The target is cytidine deaminase from Mycoplasma genitalium.

Target sequence: MKVNLEWIIKQLQMIVKRAYTPFSNFKVACMIIANNQTFFGVNIENSSFPVTLCAERSAIASMVTSGHRKIDYVFVYFNTKNKSNSPCGMCRQNLLEFSHQKTKLFCIDNDSSYKQFSIDELLMNGFKKS

Starting minibinder sequence: QNEPDLFDAIDHSVKFARSKIPSLSREEAYQIVRQAVAHVAFYDPENESFEELAGKVAKFWKKNFKKLKGGKSLRELYEIAKRILSMLMNV

This is the structural model for those sequences.
């Protein structure tokens, strides 16, 4: 099934402005597709650094609260000029908890370039290196 | 004050759905709108017309919601789907 990535990126570029990032101004937005429904999250920083919630975990919280626990697609948009962005180890582990063999992850940079990963690639390739 | 975004379109669509199908709870209305958003996420206009997309969403709703199986005709759901999809795709 072909993803309408152009539309998804456009929506994430607008949604990312909702992120609460008074300390870093590094904004991230996430869209999850599960059971033919969409769920969204943005990062929420806290002055106590360990309390910060990443966009991926924010989206997972919405998905689980709505009664769904099996991720089909994840789209993460990083609003930063850095390239080849990917979820951090903690967020990656949270995504893996609800992922299956056919789960696909799209990591999208602010110039709309992206890399697509299967869950096996996420596990085997050390996602931090991408 | 942010610009209107997909969440604003979702909120408008939920209000519209409930106005047309008053038996829907708020959560049920969000569910059917989130399903429409998921259909847009896989929509390829080179291979599928807007009318075909709306038909697919209406059929999905009628199949998957008990309240919609007996309460609304497929034609009525199709018209509702067209309005919701238009709102979602114009942000």
């Amino acid at each position: 099934m072909k993803v309408n990535l152009e539309w998804i990126i456009k929506q994430l570029q607008m949604i990312v402005k909702r992120a609460y990032t008074p300390f870093s101004n590094f904004k991230v937005a996430c869209m999850i597709i599960a059971n033919n429904q969409t769920f969204f999250g943005v990062n929420i920083e806290n002055s106590s650094f360990p309390v910060t919630l990443c966009a991926e975990r924010s989206a997972i919280a919405s998905m689980v609260t709505s009664g769904h626990r099996k991720i089909d697609y994840v789209f993460v948009y990083f609003n930063t000029k850095n390239k080849s962005n990917s979820p951090c180890g903690m967020c990656r582990q949270n995504l893996l908890e609800f992922s299956h063999q056919k789960t696909k992850l799209f990591c999208i940079d602010n110039d709309s370039s992206y890399k697509q990963f299967s869950i096996d690639e996420l596990l085997m390739n050390g996602f931090k290196k991408s | 004050q942010n610009e209107p975004d997909l969440f604003d379109a979702i909120d408008h669509s939920v209000k519209f759905a409930r106005s047309k199908i008053p038996s829907l709870s708020r959560e049920e209305a969000y569910q059917i709108v989130r399903q429409a958003v998921a259909h847009v996420a896989f929509y390829d206009p080179e291979n599928e017309s807007f009318e075909e997309l709306a038909g697919k969403v209406a059929k999905f709703w009628k199949k998957n919601f008990k309240k919609l199986k007996g309460g609304k005709s497929l034609r009525e759901l199709y018209e509702i789907a067209k309005r919701i999809l238009s709102m979602l795709m114009n942000v």

All structures and binding outcomes described here are computational predictions, and none has been measured.

In trial 1, N2W, A38N and F60S together are predicted to reduce binding sharply. Binder W2 gains contact with target R18, but N38 keeps only target N36 of the N36/Q37 pair that alanine touches, and S60 loses the phenylalanine's contact with N36. Poorer coverage of this patch may explain the drop, though no substitution is isolated. The starting design remains the parent sequence.

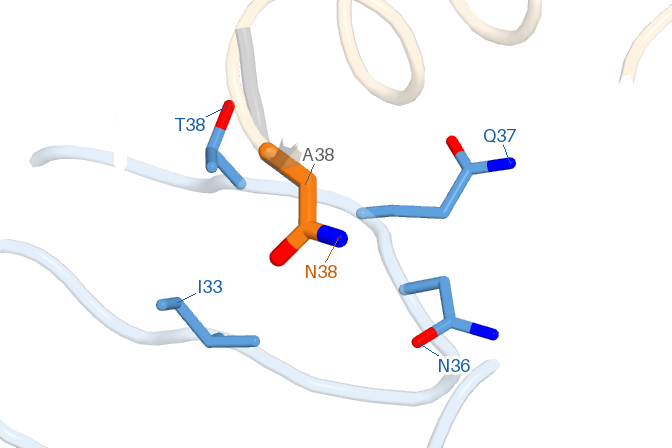
Binder A38N near target I33, N36, Q37 and T38, with the old side chain gray, the new one orange and target residues blue. Only one of the repeated predictions is pictured each time, with dashes for its possible hydrogen bonds; the text goes by what most predictions agree on, which may be fewer bonds.

In trial 2, the E27H/A38Q/D44Y mutant should bind the target about as well as the parent sequence does. Binder position 27 still only grazes target S66, and Q38 retains contact with target N36 and Q37. Y44 trades a salt bridge to target K2 for contact with K2, V3 and N4 and a hydrogen bond to the V3 backbone, possibly an even exchange. None is kept.

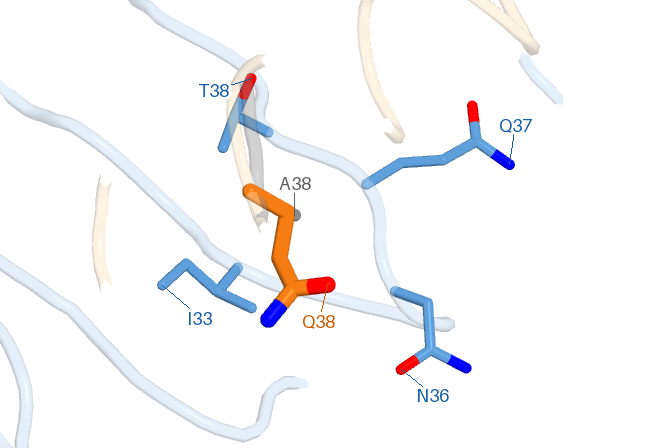
Binder A38Q beside target I33, N36, Q37 and T38.

With V37G and Y43Q in place in trial 3, predicted binding is about the same as for the parent sequence, which is retained. Glycine gives up most of the valine's contact with target W7 and T38, and Q43 loses a backbone hydrogen bond to target N4. New hydrogen bonds from binder R34 to target T38 and S66 may compensate.

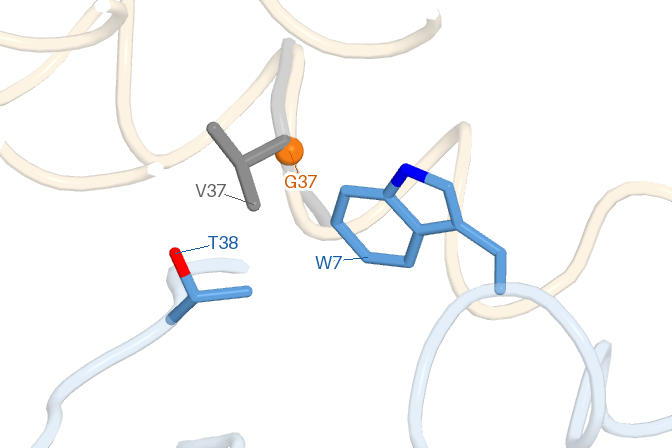
Binder V37G beside target W7 and T38.

With F7Y in trial 4, the modelled association with the target seems to hold. Either ring lies against target I15, R18 and F40, so the added hydroxyl appears to be tolerated without benefit. The parent sequence keeps F7.

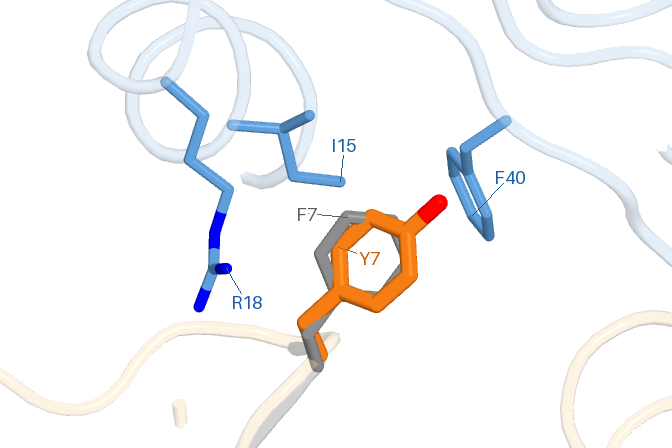
Binder F7Y with target I15, R18 and F40.

In trial 5, E3Y with Q35K is predicted to reduce binding, and both are discarded. Tyrosine removes the salt bridge from binder E3 to target K17. K35 still touches target Q37 and adds a hydrogen bond to the backbone of target N35, but binder R34 and F60 lose contact with target Q37 and N36, respectively. These losses may outweigh the gains.

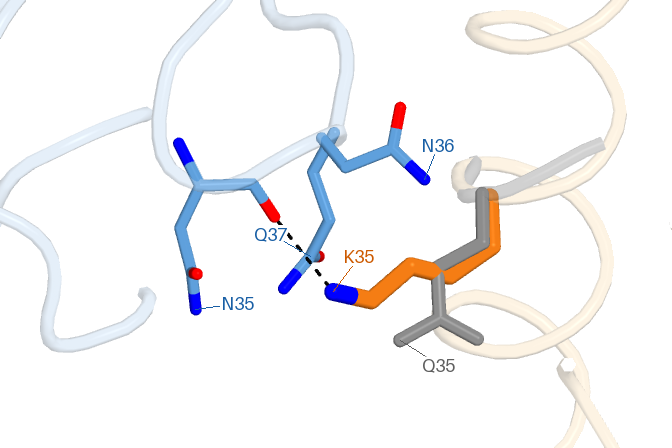
Binder Q35K near target N35, N36 and Q37.

In trial 6, the R34Q/Q35S/L68K mutant is expected to bind less avidly than the parent sequence and is dropped. Binder Q34 forms a hydrogen bond with target T38 in place of the arginine's contacts with Q37 and F39, while S35 scarcely reaches target Q37. Position 68 has no lasting target contact with either side chain, although lysine there could affect the binder's own fold.

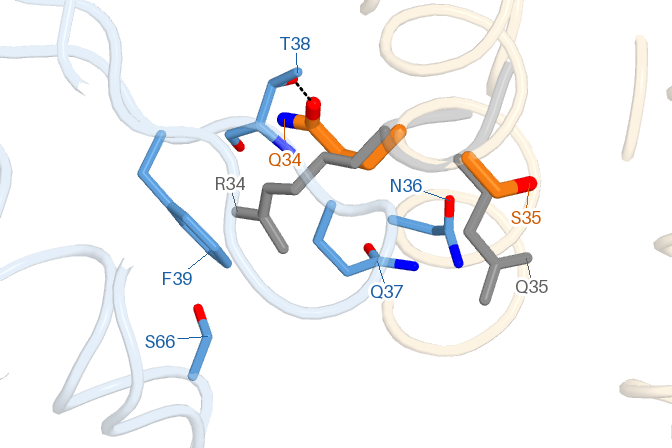
Binder R34Q and Q35S with target N36, Q37, T38, F39 and S66.

With R34Q and V37A in place in trial 7, computed binding is about the same as for the parent sequence, and the pair is not adopted. Here binder Q34 keeps contact with target Q37 and hydrogen-bonds to both the backbone and side chain of T38, perhaps offsetting its loss of F39. The smaller A37 only brushes target W7 and T38.

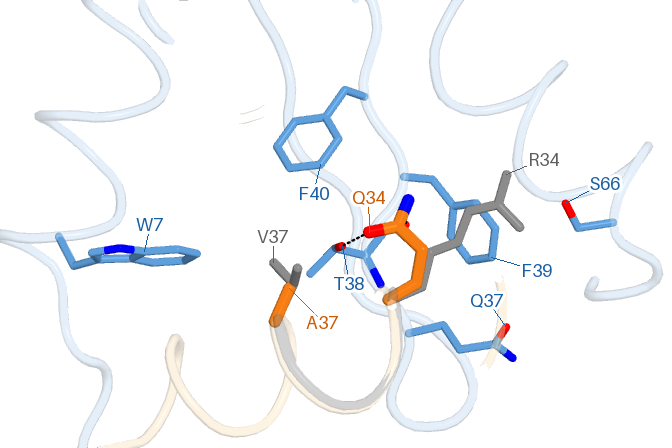
Binder R34Q and V37A with target W7, Q37, T38, F39, F40 and S66.

With V37A alone in trial 8, the modelled association seems to improve. Alanine stays against target T38 but withdraws from target W7, which gains a hydrogen bond to the backbone of binder L88. Alanine favors a helix more than valine or glycine does and may let the surfaces settle together. Comparison with trial 7 suggests that R34Q cancels this benefit. V37A enters the parent sequence.

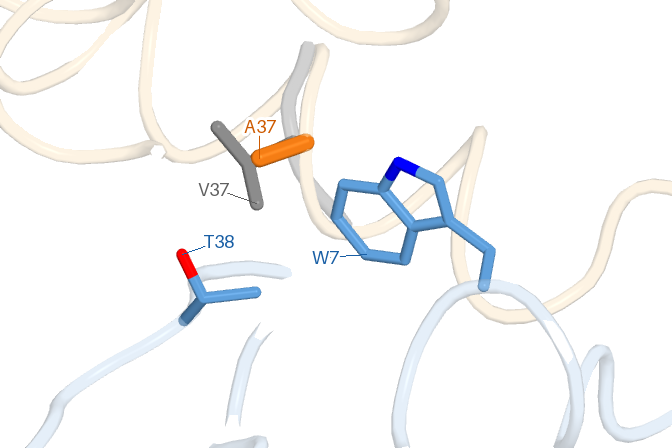
Binder V37A beside target W7 and T38.

In trial 9, L6I with V40I is predicted to boost binding, and both are carried forward. Binder I6 retains target Q11 and F40 but gives up W7 and I15, with binder D5 now reaching I15. Like valine, I40 rests against target W7 and hydrogen-bonds through its backbone to target N4. The contacts do not clearly explain the gain or assign it to either substitution.

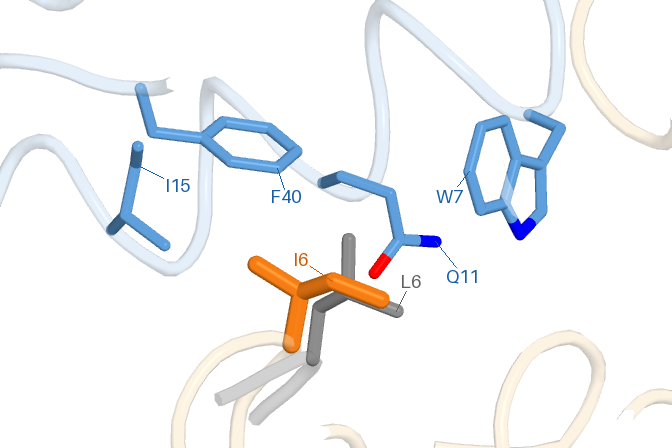
Binder L6I among target W7, Q11, I15 and F40.

In trial 10, the E3Y/H12Y/S25T mutant is expected to bind much as the parent sequence does and is set aside. Binder position 3 loses its contact with target M14, apparently at little cost. Positions 12 and 25 make no persistent contact with the target before or after.

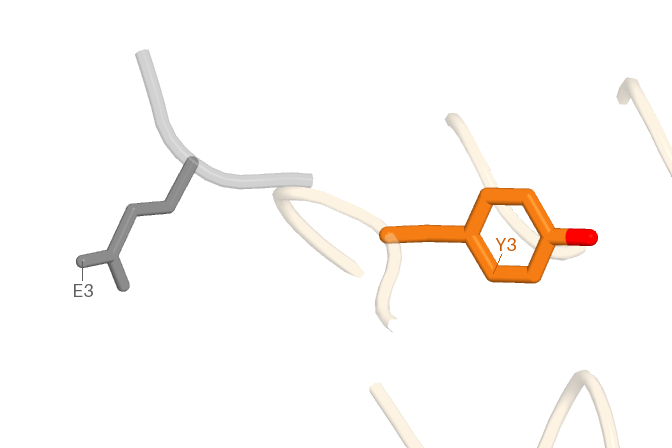
Binder E3Y, with the old binder laid onto the new pose and no target residue close enough to draw.

With A38T in place in trial 11, predicted binding is about the same as for the parent sequence, so alanine stays. The threonine hydrogen-bonds to the target backbone at N36, Q37 and T38, while binder R34 loses its backbone bond to target T38. The new bonds may merely repay that loss and the cost of burying a hydroxyl.

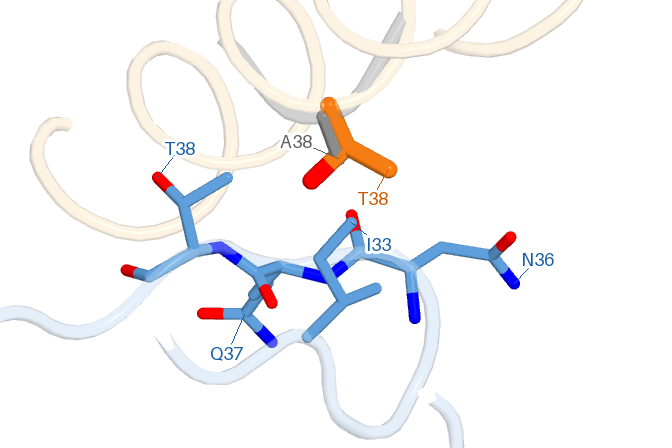
Binder A38T near target I33, N36, Q37 and T38.

With E3Y, Q35H and I40L in trial 12, the modelled association seems to deteriorate, and none is kept. Binder Y3 loses target M14, H35 touches target N36 instead of Q37, and L40 preserves the isoleucine's contacts. The salt bridge from binder D8 to target R18 and the contact of binder F60 with target N36 also disappear, so the cost may be spread across the interface.

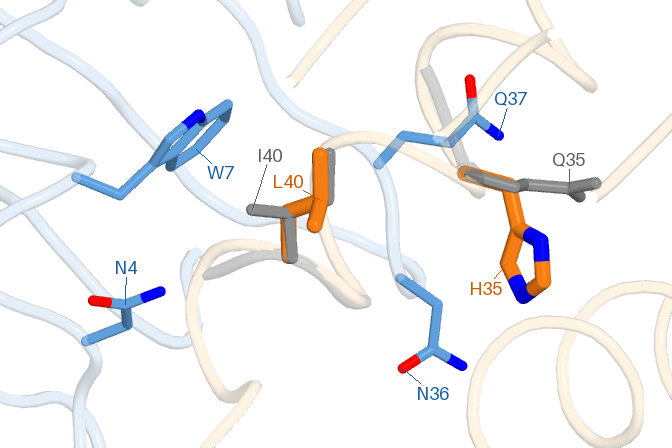
Binder I40L and Q35H with target N4, W7, N36 and Q37.

In trial 13, D5Q with F42L is predicted to reduce binding greatly, leaving the parent sequence unchanged. Neutral Q5 cannot form the aspartate's salt bridge to target R18, and the bridge from binder D8 goes too. L42 still meets target M1, I33 and Y73 but no longer reaches V3. Either the lost charge pairing or the smaller hydrophobic side chain could be responsible.

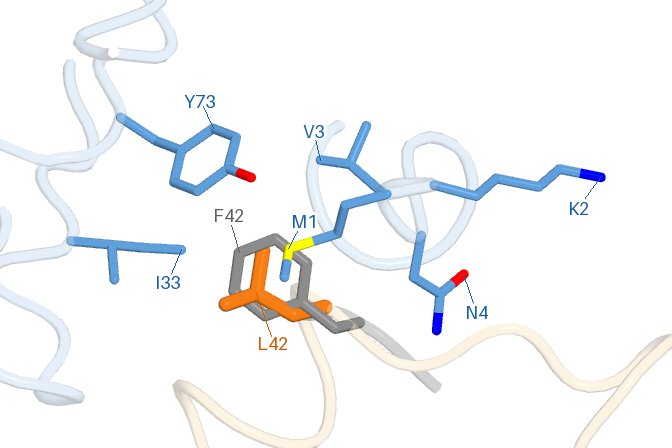
Binder F42L among target M1, K2, V3, N4, I33 and Y73.

In trial 14, the Q35S mutant is expected to bind about as avidly as the parent sequence and is not adopted. Serine largely loses contact with target Q37, and binder D44 loses its salt bridge to target K2, suggesting that neither interaction is essential. Q35S alone therefore seems unlikely to explain trial 6, although the parent sequence differs.

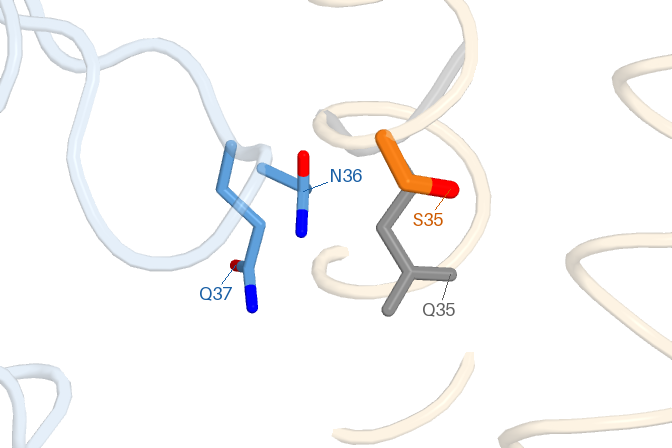
Binder Q35S beside target N36 and Q37.

With P4I, A37I and A38T in place in trial 15, computed binding is weaker than for the parent sequence, which is retained. Binder position 4 remains at the fringe of target M14, the threonine again bonds to the target backbone, and I37 restores contact with target W7. Since A38T alone is neutral, renewed bulk at binder position 37 is a plausible cause.

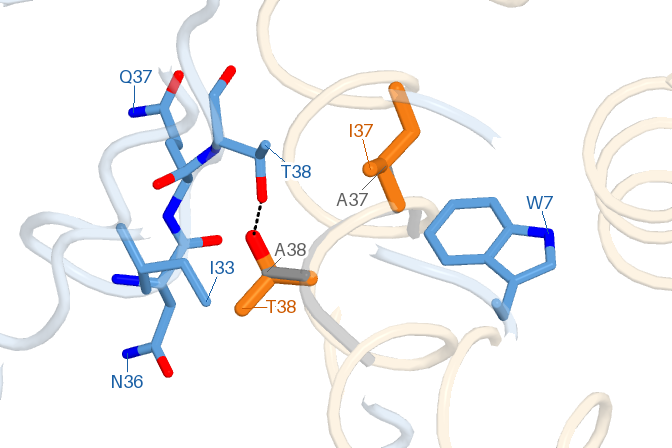
Binder A38T and A37I with target W7, I33, N36, Q37 and T38.

With D5V, R34H and A41I in trial 16, the modelled association seems to deteriorate severely, and all are discarded. Target R18 loses its salt bridges to binder positions 5 and 8, and H34 gives up target Q37, F39 and S66 while bonding to T38. Where alanine rests on target I8, I41 also presses against W7, M31, I33 and F75, which may reflect crowding.

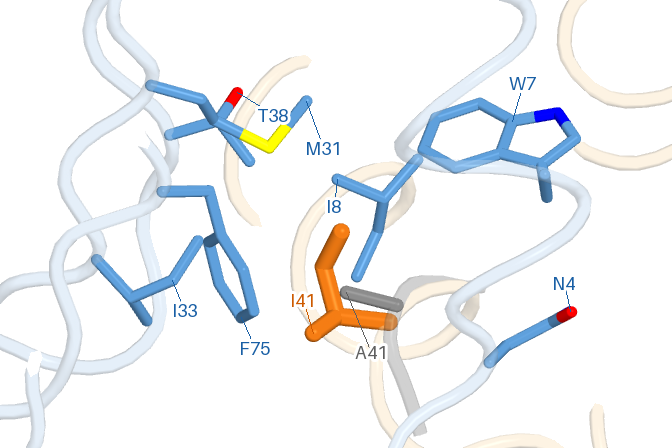
Binder A41I among target N4, W7, I8, M31, I33, T38 and F75.

In trial 17, A41L alone is predicted to reduce binding greatly, so A41 stays. Leucine preserves the backbone hydrogen bond with target N4 and extends beyond I8 to target W7, M31, I33 and T38. Meanwhile binder I6, D8 and D44 lose interactions with target Q11, R18 and K2, respectively. Although this site is largely hydrophobic, a large side chain probably wedges the surfaces out of alignment.

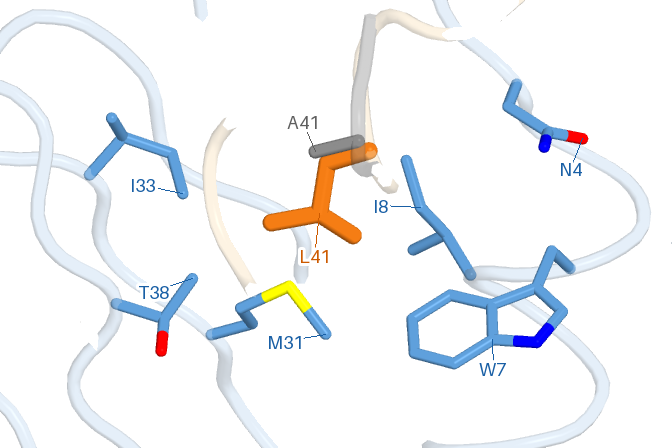
Binder A41L among target N4, W7, I8, M31, I33 and T38.

In trial 18, the E3F/I6P/F7L mutant is expected to bind slightly more avidly than the parent sequence, and all three substitutions are kept. Binder F3 loses target M14, P6 adds target I15 to Q11 and F40, and L7 retains target I15, R18 and F40. Proline is often well accommodated at the start of a helix, as here, but the small gain cannot be credited to it alone.

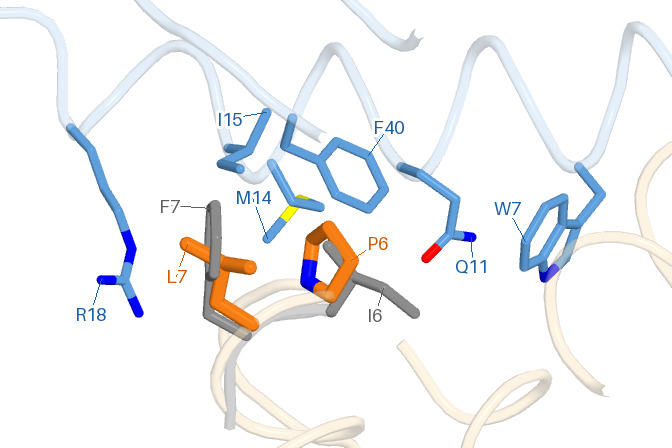
Binder I6P and F7L with target W7, Q11, M14, I15, R18 and F40.

This variant is the best overall, differing from the start by E3F, L6P, F7L, V37A and V40I. Its interface is modelled with confidence, and its predicted binding is far better than that of the starting design.

Final sequence: QNFPDPLDAIDHSVKFARSKIPSLSREEAYQIVRQAAAHIAFYDPENESFEELAGKVAKFWKKNFKKLKGGKSLRELYEIAKRILSMLMNV

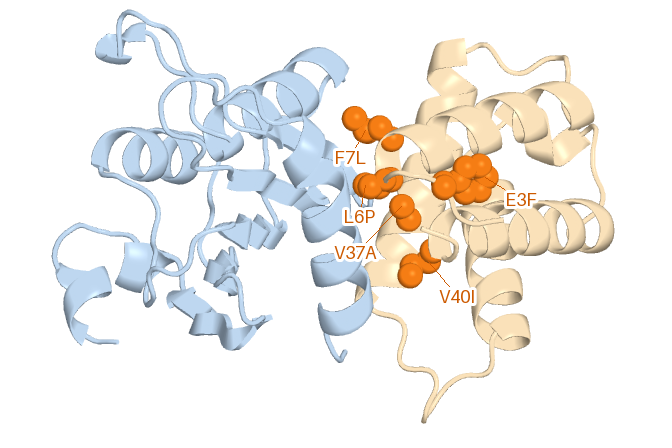
The whole final complex, with the target pale blue, the binder pale orange and side chains that differ from the start as orange spheres.

The predictions favor a binder that lays a helix along target N36 to F39 and against target N4, W7 and I8, with small side chains at the closest approach. Alanine is preferred at binder positions 37 and 41 and suffices at 38, where threonine is also tolerated. Larger binder residues surround them: R34 against target Q37 and F39, I40 against W7, F42 among M1, V3, I33 and Y73, and F60 against N36. At the neighboring patch, the favored designs cover target I15 and F40 with nonpolar residues at binder positions 6 and 7, and pair acidic D5 and D8 with target R18. Support for these surrounding positions comes mostly from contacts and combined substitutions.

The clearest thing to avoid is bulk at binder position 41, and probably at 37. Losing the salt bridges to target R18 also consistently accompanies weaker predicted binding, and extra contacts or hydrogen bonds appear to offer little when they displace the existing fit.